Biochemist: The target is the TRAM domain of RimO, the ribosomal protein uS12 methylthiotransferase of Cereibacter sphaeroides: AAKVGRRIEVIVDEVDEDGATCRTKADAPEIDGNLFIDEGFKGLAPGDILTVEVEEAGEYDLWGRPV

The starting antibody Fv, numbered sequentially along each chain, is: VH: EVQLVESGGGLVQPGGSLRLSCAASGFVFRFEKMNWVRQAPGKGLEWVGEIRNKRKGYTTHYAESVKGRFTISRDDSKNSLYLQMNSLKTEDTAVYYCARLRNTDRLPELGGENSGPWGQGTTVTVSS VL: DIVMTQTPLSLSVTPGQPASISCKSSQSVLKDGVWTLLNWVLQKPGQSPQRLIYEVSNRDSGVPDRFSGSGSGTDFTLKISRVEAEDVGVYYCMQHDDGVTFGQGTKLEIK

Predicted starting complex, target first:
């Protein structure tokens, strides 16, 4: 909940036709986790670093969009 | 490393029911579209169905041969995929595989020779 | 349903010689103008299937570079530049754009 609306850096781990699975930056423990991008991911590749806005946060998962 | 482990296969009579399970590890299961694929003895591979992730509403799609009889479900908290098979027929006899079929690109440090899109399979025999 | 048609259904190849397998889809498997959702899968004798090639031409980790995939539109090809004994098995093309459909399989044997 407190994470929604934040802009964070992520690195792309995997990308396919349905989205990109990303990791958050490890030096922010309260925001550690995996993030999925399911819109605006066309052209992303593994290893890309980008800023995303968190759209939804669960106990162990984040969902976001490139900004 | 990516692992998919199927269980729950066995011998069942026509008209019976069976529930298969698949335990997943080594990837973020809750983001993935997951599949069941089967192979009858001496035959080729046949897709059974898929289940989408939470953001896609956990929607399911099935091959026509199983529609209305089989139900795919998932429990993201347990990294588990399920196949409920009802009204079983002899032609459902097969090895059933749990599979991650759509992973196209992955960082090498995440491990796995081929990202492990297929499990070892569990055998279902439907026989009178 | 997208029908996947493989030719030939059986190959017998002398070790060290090339092999080629054709796969034709009944319609385009290009999603969003970006992803051609066409994979090649190998099932070696007594083993589970394993992915060799994804998105037409990308080799999975650990797959030898003697395997190559190519194609566009509805016509796709898997080539093995020099067949080795370990390459025996059944090769399937598959699409995963609209549901999932496999070709009939091509059995590769050593002559």
């Amino acid at each position: 909940a407190a994470k929604v609306g934040r802009r964070i850096e992520v690195i792309v781990d995997e990308v396919d036709e349905d989205g990109a699975t990303c990791r958050t930056k490890a030096d922010a423990p309260e925001i550690d986790g995996n993030l999925f991008i399911d819109e605006g991911f066309k052209g992303l590749a593994p290893g890309d670093i980008l800023t995303v806005e968190v759209e939804e946060a669960g106990e162990y998962d984040l969902w976001g969009r490139p900004v | 490393e990516v692992q998919l482990v199927e269980s729950g296969g066995g011998l069942v009579q026509p008209g019976g029911s069976l529930r298969l399970s698949c335990a997943a590890s080594g990837f973020v299961f809750r983001f993935e579209k997951m599949n069941w694929v089967r192979q009858a003895p001496g035959k080729g591979l046949e897709w059974v169905g898929e289940i989408r992730n939470k953001r896609k509403g956990y929607t399911t799609h099935y091959a026509e041969s199983v529609k209305g009889r089989f139900t795919i479900s998932r429990d993201d908290s347990k990294n588990s995929l399920y196949l409920q098979m009802n009204s079983l027929k002899t032609e459902d006899t097969a090895v059933y595989y749990c599979a991650r079929l759509r992973n196209t690109d992955r960082l090498p440090e995440l491990g796995g020779e081929n990202s492990g899109p297929w499990g070892q399979g569990t055998t279902v025999t439907v026989s009178s | 349903d997208i029908v996947m048609t493989q030719t030939p259904l059986s190959l017998s190849v002398t070790p060290g010689q090339p092999a080629s397998i054709s796969c034709k889809s009944s319609q385009s498997v290009l999603k969003d103008g970006v992803w051609t959702l066409l994979n090649w899968v190998l099932q070696k004798p007594g083993q589970s299937p394993q992915r060799l090639i994804y998105e037409v031409s990308n080799r999975d980790s650990g797959v030898p570079d003697r395997f190559s995939g190519s194609g566009s539109g509805t016509d796709f090809t898997l080539k093995i530049s020099r067949v080795e004994a370990e390459d025996v098995g059944v090769y399937y093309c598959m699409q995963h754009d609209d549901g999932v459909t496999f070709g009939q399989g091509t059995k590769l044997e050593i002559k």

Structural biologist: Every structure and effect on binding here is computed, with designs compared by an interface score rather than by experiment.

Biochemist: What happens in the first trial, VH F31T/T104N?

Structural biologist: VH Phe31 lies against target Thr21, Asn34, Leu35, Phe36, Asp61 and Trp63, while VH Thr104 touches target Asp16. The pair is predicted to be damaging. VH Thr31 reaches only target Phe36 and Trp63, and a new hydrogen bond from VH Asn104 to target Glu14 apparently cannot make up for the missing ring.

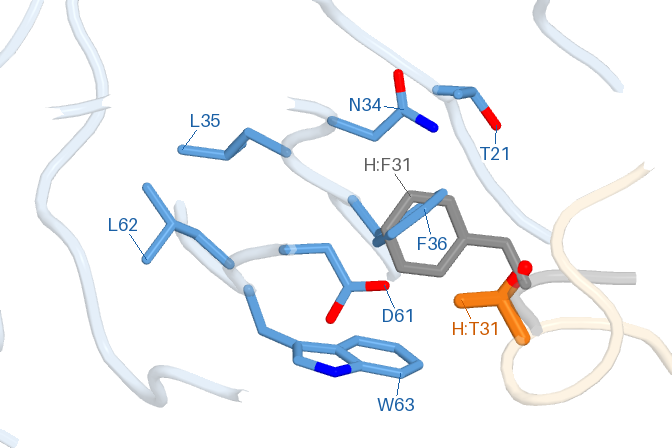
VH F31T near target Phe36 and Trp63, with the old side chain gray, the new one orange and target residues blue. In every panel, a dashed line is a polar contact in that particular model; the text counts only contacts that most of the models share.

Biochemist: What about VH N103R/T104R with VL W35N?

Structural biologist: VH Asn103 grazes target Asp16 beside VH Thr104, and VL Trp35 covers target Asp16, Glu17, Phe41 and Lys42. This variant is far inferior by the score. No reliable pose emerges, so blaming the loss of tryptophan's broad surface is only a guess.

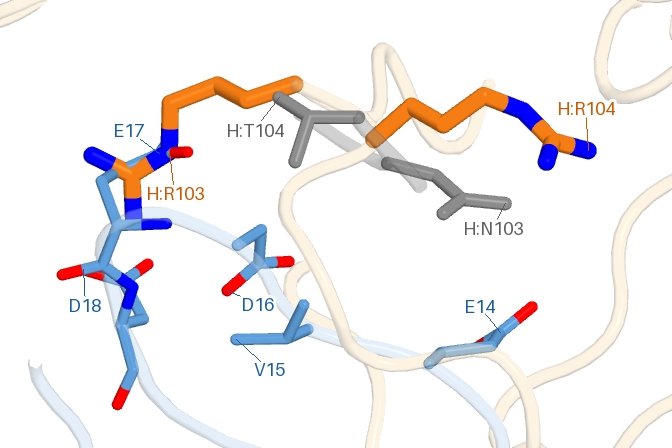
VH N103R/T104R laid onto the earlier pose, near target Glu14 and Asp16.

Biochemist: And VH R52L/R55N/R106E?

Structural biologist: All three arginines form salt bridges: VH Arg52 with target Asp18, VH Arg55 with target Asp38, Glu55 and Glu56, and VH Arg106 with target Glu14. Replacing them is predicted to be severely damaging. The new geometry is uncertain, but losing so much positive charge probably suits this acidic surface poorly.

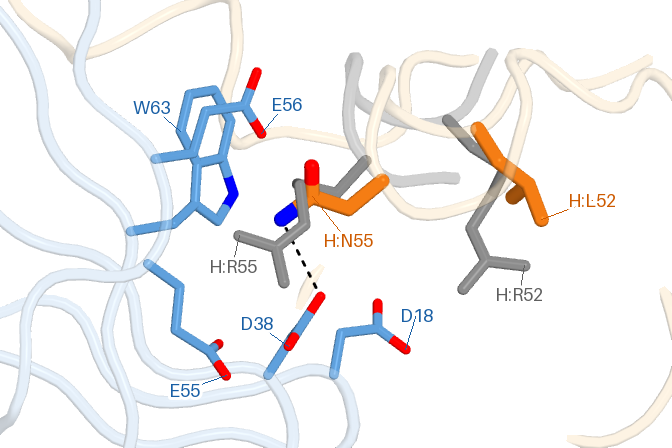
VH R52L/R55N with target Asp18, Asp38, Glu55 and Glu56.

Biochemist: How does VH T104D/E109D with VL V34I fare?

Structural biologist: VH Thr104 meets target Asp16, VH Glu109 brushes target Arg23, and VL Val34 rests on target Lys42. The result is inferior by the score. It has no dependable pose, though VH Asp104 might be repelled by the target's nearby acids.

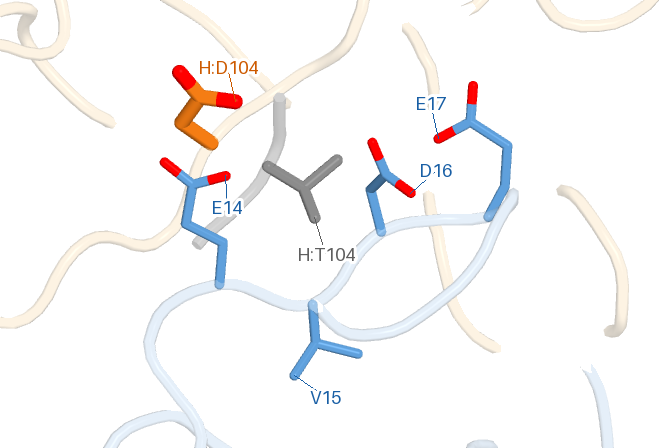
VH T104D with target Glu14 and Asp16.

Biochemist: What does VH R55W with VL V34D do?

Structural biologist: VH Arg55 leans on target Trp63 besides bridging three acids, and VL Val34 contacts target Lys42. These swaps are predicted to be damaging. VH Trp55 settles against target Phe36 and Trp63 but forfeits the bridges. That loss seems to outweigh new ones from VL Asp34 to target Lys42 and VH Arg102 to target Glu14.

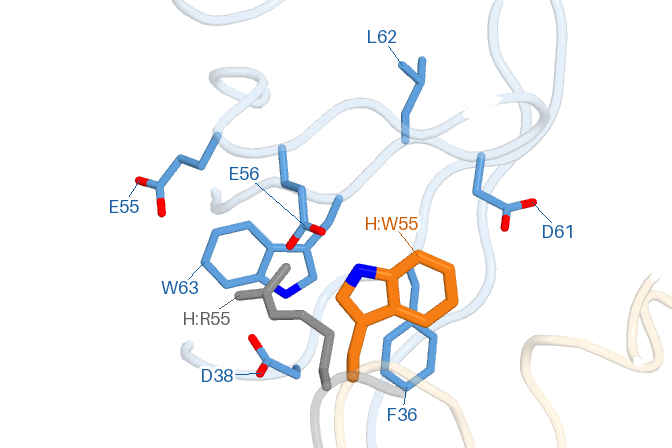
VH R55W with target Phe36, Asp38 and Trp63.

Biochemist: And the trial of VH N53Q/L110F?

Structural biologist: VH Asn53 sits against target Trp63, and VH Leu110 against target Asp13. By the score, the variant is inferior. Both replacements are larger and might crowd the interface, but there is no trustworthy pose to confirm that.

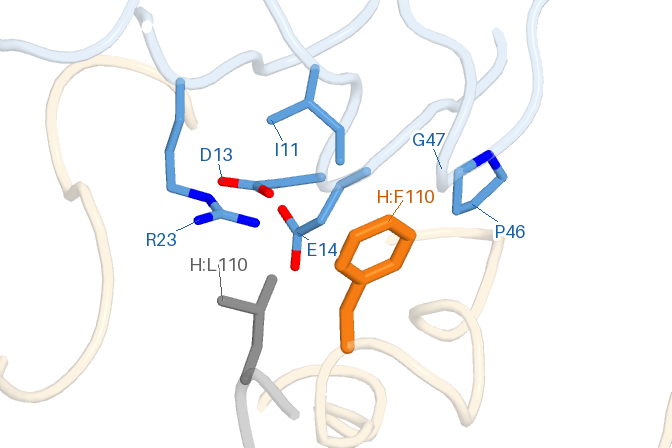
VH L110F laid onto the earlier pose, near target Asp13 and Arg23.

Biochemist: What about VH R102N/L110G with VL W35Y?

Structural biologist: VH Arg102 pairs with target Asp16, VH Leu110 touches target Asp13, and VL Trp35 spans the target patch around Glu17 and Phe41. The combination is predicted to be very damaging. Its contacts cannot be placed with confidence; shedding both charge and packing surface is a plausible cause.

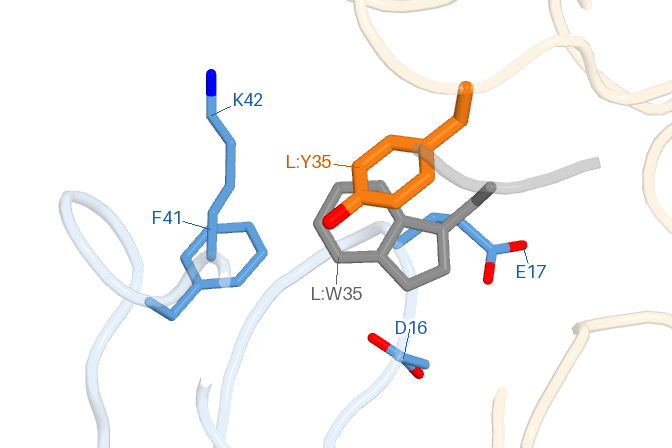
VL W35Y with target Asp16, Glu17, Phe41 and Lys42.

Biochemist: How about VH N53V with VL H96N?

Structural biologist: VH Asn53 contacts target Trp63, and VL His96 hydrogen-bonds to target Glu17. This pair is far inferior by the score. The shorter VL Asn96 may miss its partner, but without a reliable pose the cause stays open.

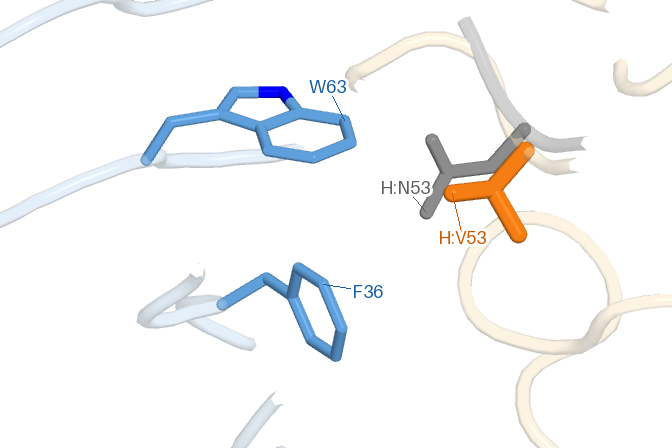
VH N53V laid onto the earlier pose, near target Phe36 and Trp63.

Biochemist: What comes of VH F31W/N103L/L110V?

Structural biologist: VH Phe31 occupies the patch around target Phe36 and Trp63, VH Asn103 skims target Asp16, and VH Leu110 meets target Asp13. The set is predicted to be damaging, so the start remains the best design so far. VH Trp31 keeps the patch and hydrogen-bonds to target Asp61, and VH Leu103 gains a backbone hydrogen bond with target Asp16. However, VH Val110 loses steady contact, VH Arg30 leaves target Tyr60 and VH Val28 leaves target Asn34, which may outweigh the gains.

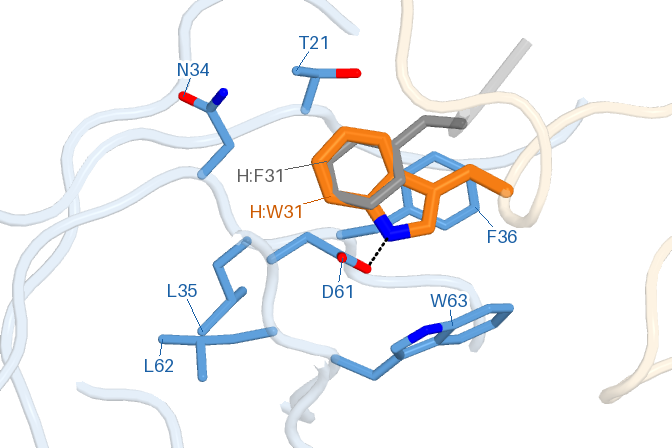
VH F31W with target Phe36, Asp61 and Trp63.

Biochemist: And VH E32F/D105R?

Structural biologist: VH Glu32 lies near target Glu14 and Asp16. VH Asp105 touches target Pro46 and shares a backbone hydrogen bond with target Val15. The pair is predicted to be advantageous and is carried forward. VH Phe32 makes only glancing contact, VH Arg105 keeps the old interactions, and target Glu14 trades its bridge with VH Arg100 for one with VH Arg102. Less repulsion from the acidic target is the likely benefit, though neither swap is tested alone.

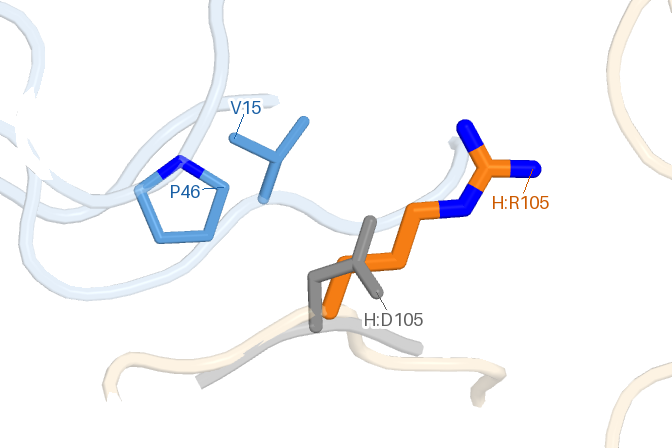
VH D105R with target Val15 and Pro46.

Biochemist: On that background, what about VH R102N/R105P with VL W35Y?

Structural biologist: VH Arg102 now bridges target Glu14 and Asp16, VH Arg105 bonds to target Val15, and VL Trp35 covers target Val15 through Glu17. The variant is far inferior by the score to the best design so far. VH Asn102 hydrogen-bonds to target Glu17, and VL Tyr35 shifts to target Lys42. VH Pro105, which has no amide hydrogen, loses the backbone bond. That and the lost charges probably both contribute.

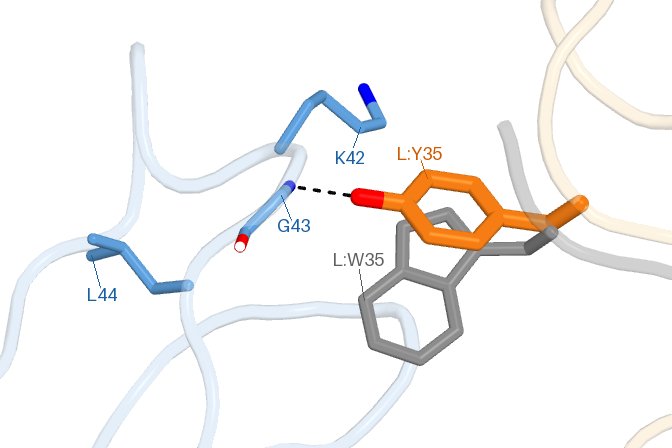
VL W35Y near target Lys42, with the old binder laid onto the new pose.

Biochemist: How does VH R55K/R102P compare?

Structural biologist: VH Arg55 bridges target Asp38, Glu55 and Glu56, and VH Arg102 bridges target Glu14 and Asp16. Swapping them is predicted to be damaging. VH Lys55 keeps its charge but misses target Glu56, while VH Pro102 merely touches target Asp16. Arginine's long reach and branched tip may be better at engaging several acids.

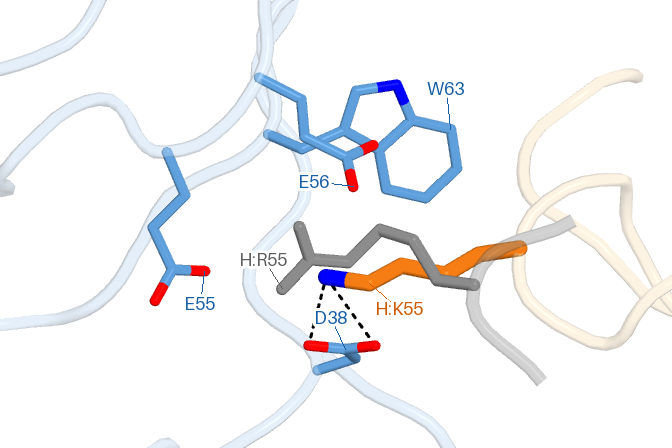
VH R55K with target Asp38, Glu55 and Glu56.

Biochemist: What happens with VH R30S/F32S/L107N?

Structural biologist: VH Arg30 bridges target Asp61 and touches target Trp63, and VH Phe32 grazes target Asp16, Thr21 and Phe36. VH Leu107 bonds backbone to backbone with target Asp13 and touches target Pro46 and Gly47. The variant is superior by the score and becomes the best design so far.

VH Ser30 hydrogen-bonds to target Asp61, VH Ser32 has no stable contact, and VH Asn107 keeps the backbone bond. VH Arg52 regains target Asp18, and VH Asn53 regains target Trp63. Smaller side chains may let neighbouring loops settle, though the contacts do not clearly explain the gain. A ring at VH position 32 appears unnecessary.

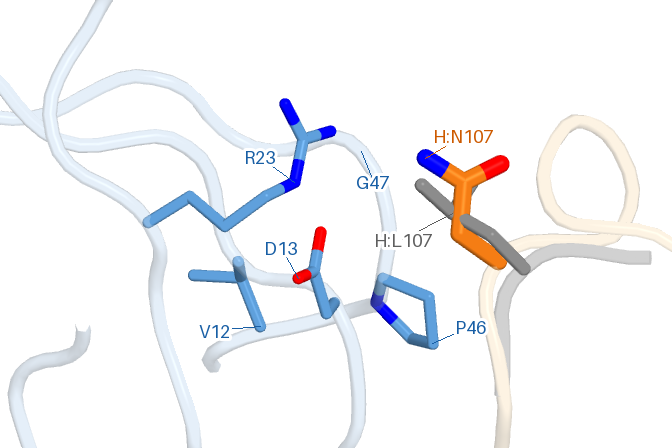
VH L107N with target Asp13, Pro46 and Gly47.

Biochemist: From there, what does VH R55N/R106Q do?

Structural biologist: VH Arg55 still holds its three acids, and VH Arg106 bridges target Glu14. The change is predicted to be strongly damaging. VH Asn55 hydrogen-bonds to target Asp38 and Trp63, and VH Gln106 stays against target Glu14, suggesting that neutral polar contacts are poor substitutes for these salt bridges.

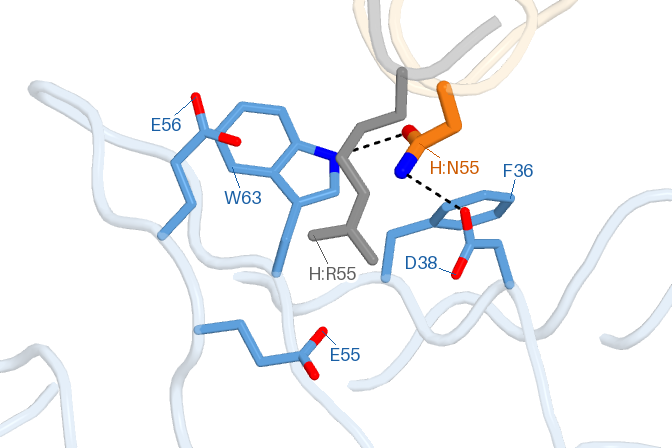
VH R55N with target Phe36, Asp38 and Trp63.

Biochemist: And VH T104I/R105P with VL W35Y?

Structural biologist: VH Thr104 now touches target Glu14, VH Arg105 bonds to target Val15, and VL Trp35 lies over target Val15 through Glu17. By the score, this trial is inferior. VH Ile104 spreads across target Glu14 through Asp16, but VH Pro105 loses the backbone bond and VL Tyr35 rests only on target Phe41. The extra packing seems insufficient to compensate.

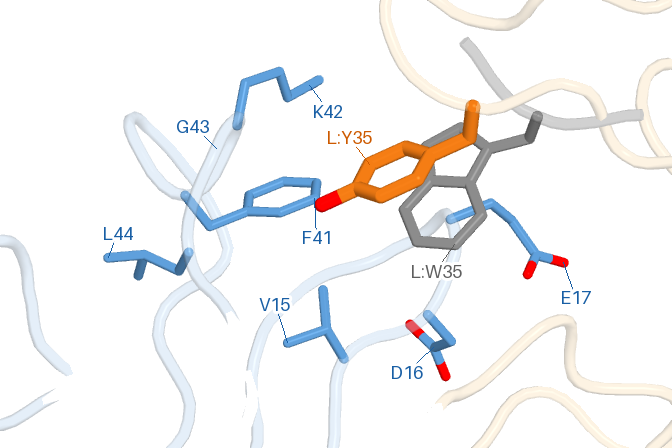
VL W35Y with target Val15, Asp16, Glu17 and Phe41.

Biochemist: Which design is best overall?

Structural biologist: The one carrying VH R30S/E32S/D105R/L107N, with VL unchanged. It is far superior to the start by the score, and its interface is predicted with moderate confidence: VH: EVQLVESGGGLVQPGGSLRLSCAASGFVFSFSKMNWVRQAPGKGLEWVGEIRNKRKGYTTHYAESVKGRFTISRDDSKNSLYLQMNSLKTEDTAVYYCARLRNTRRNPELGGENSGPWGQGTTVTVSS VL: DIVMTQTPLSLSVTPGQPASISCKSSQSVLKDGVWTLLNWVLQKPGQSPQRLIYEVSNRDSGVPDRFSGSGSGTDFTLKISRVEAEDVGVYYCMQHDDGVTFGQGTKLEIK

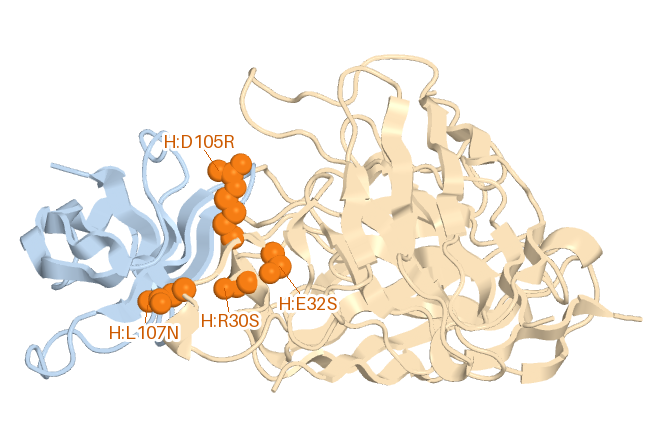
The final complex, with the target pale blue, the binder pale orange and side chains that differ from the start as orange spheres.

Biochemist: So what does this target want from a binder?

Structural biologist: The predictions favor positive charge facing its acids, especially arginines at VH positions 55, 102 and 106, supported by VH Arg52 and Lys54. They favor VH Phe31 on the patch around target Phe36 and Trp63, and VL Trp35 and His96 beside target Glu17. The backbone at VH positions 105 and 107 pairs with target Val15 and Asp13, and small polar residues suffice at VH positions 30 and 32.

They disfavor acidic side chains near target Glu14 and Asp16, neutral replacements for those three arginines, proline at VH position 105, and shrinking either aromatic anchor. Because every trial combines swaps, each preference for a single position remains an inference.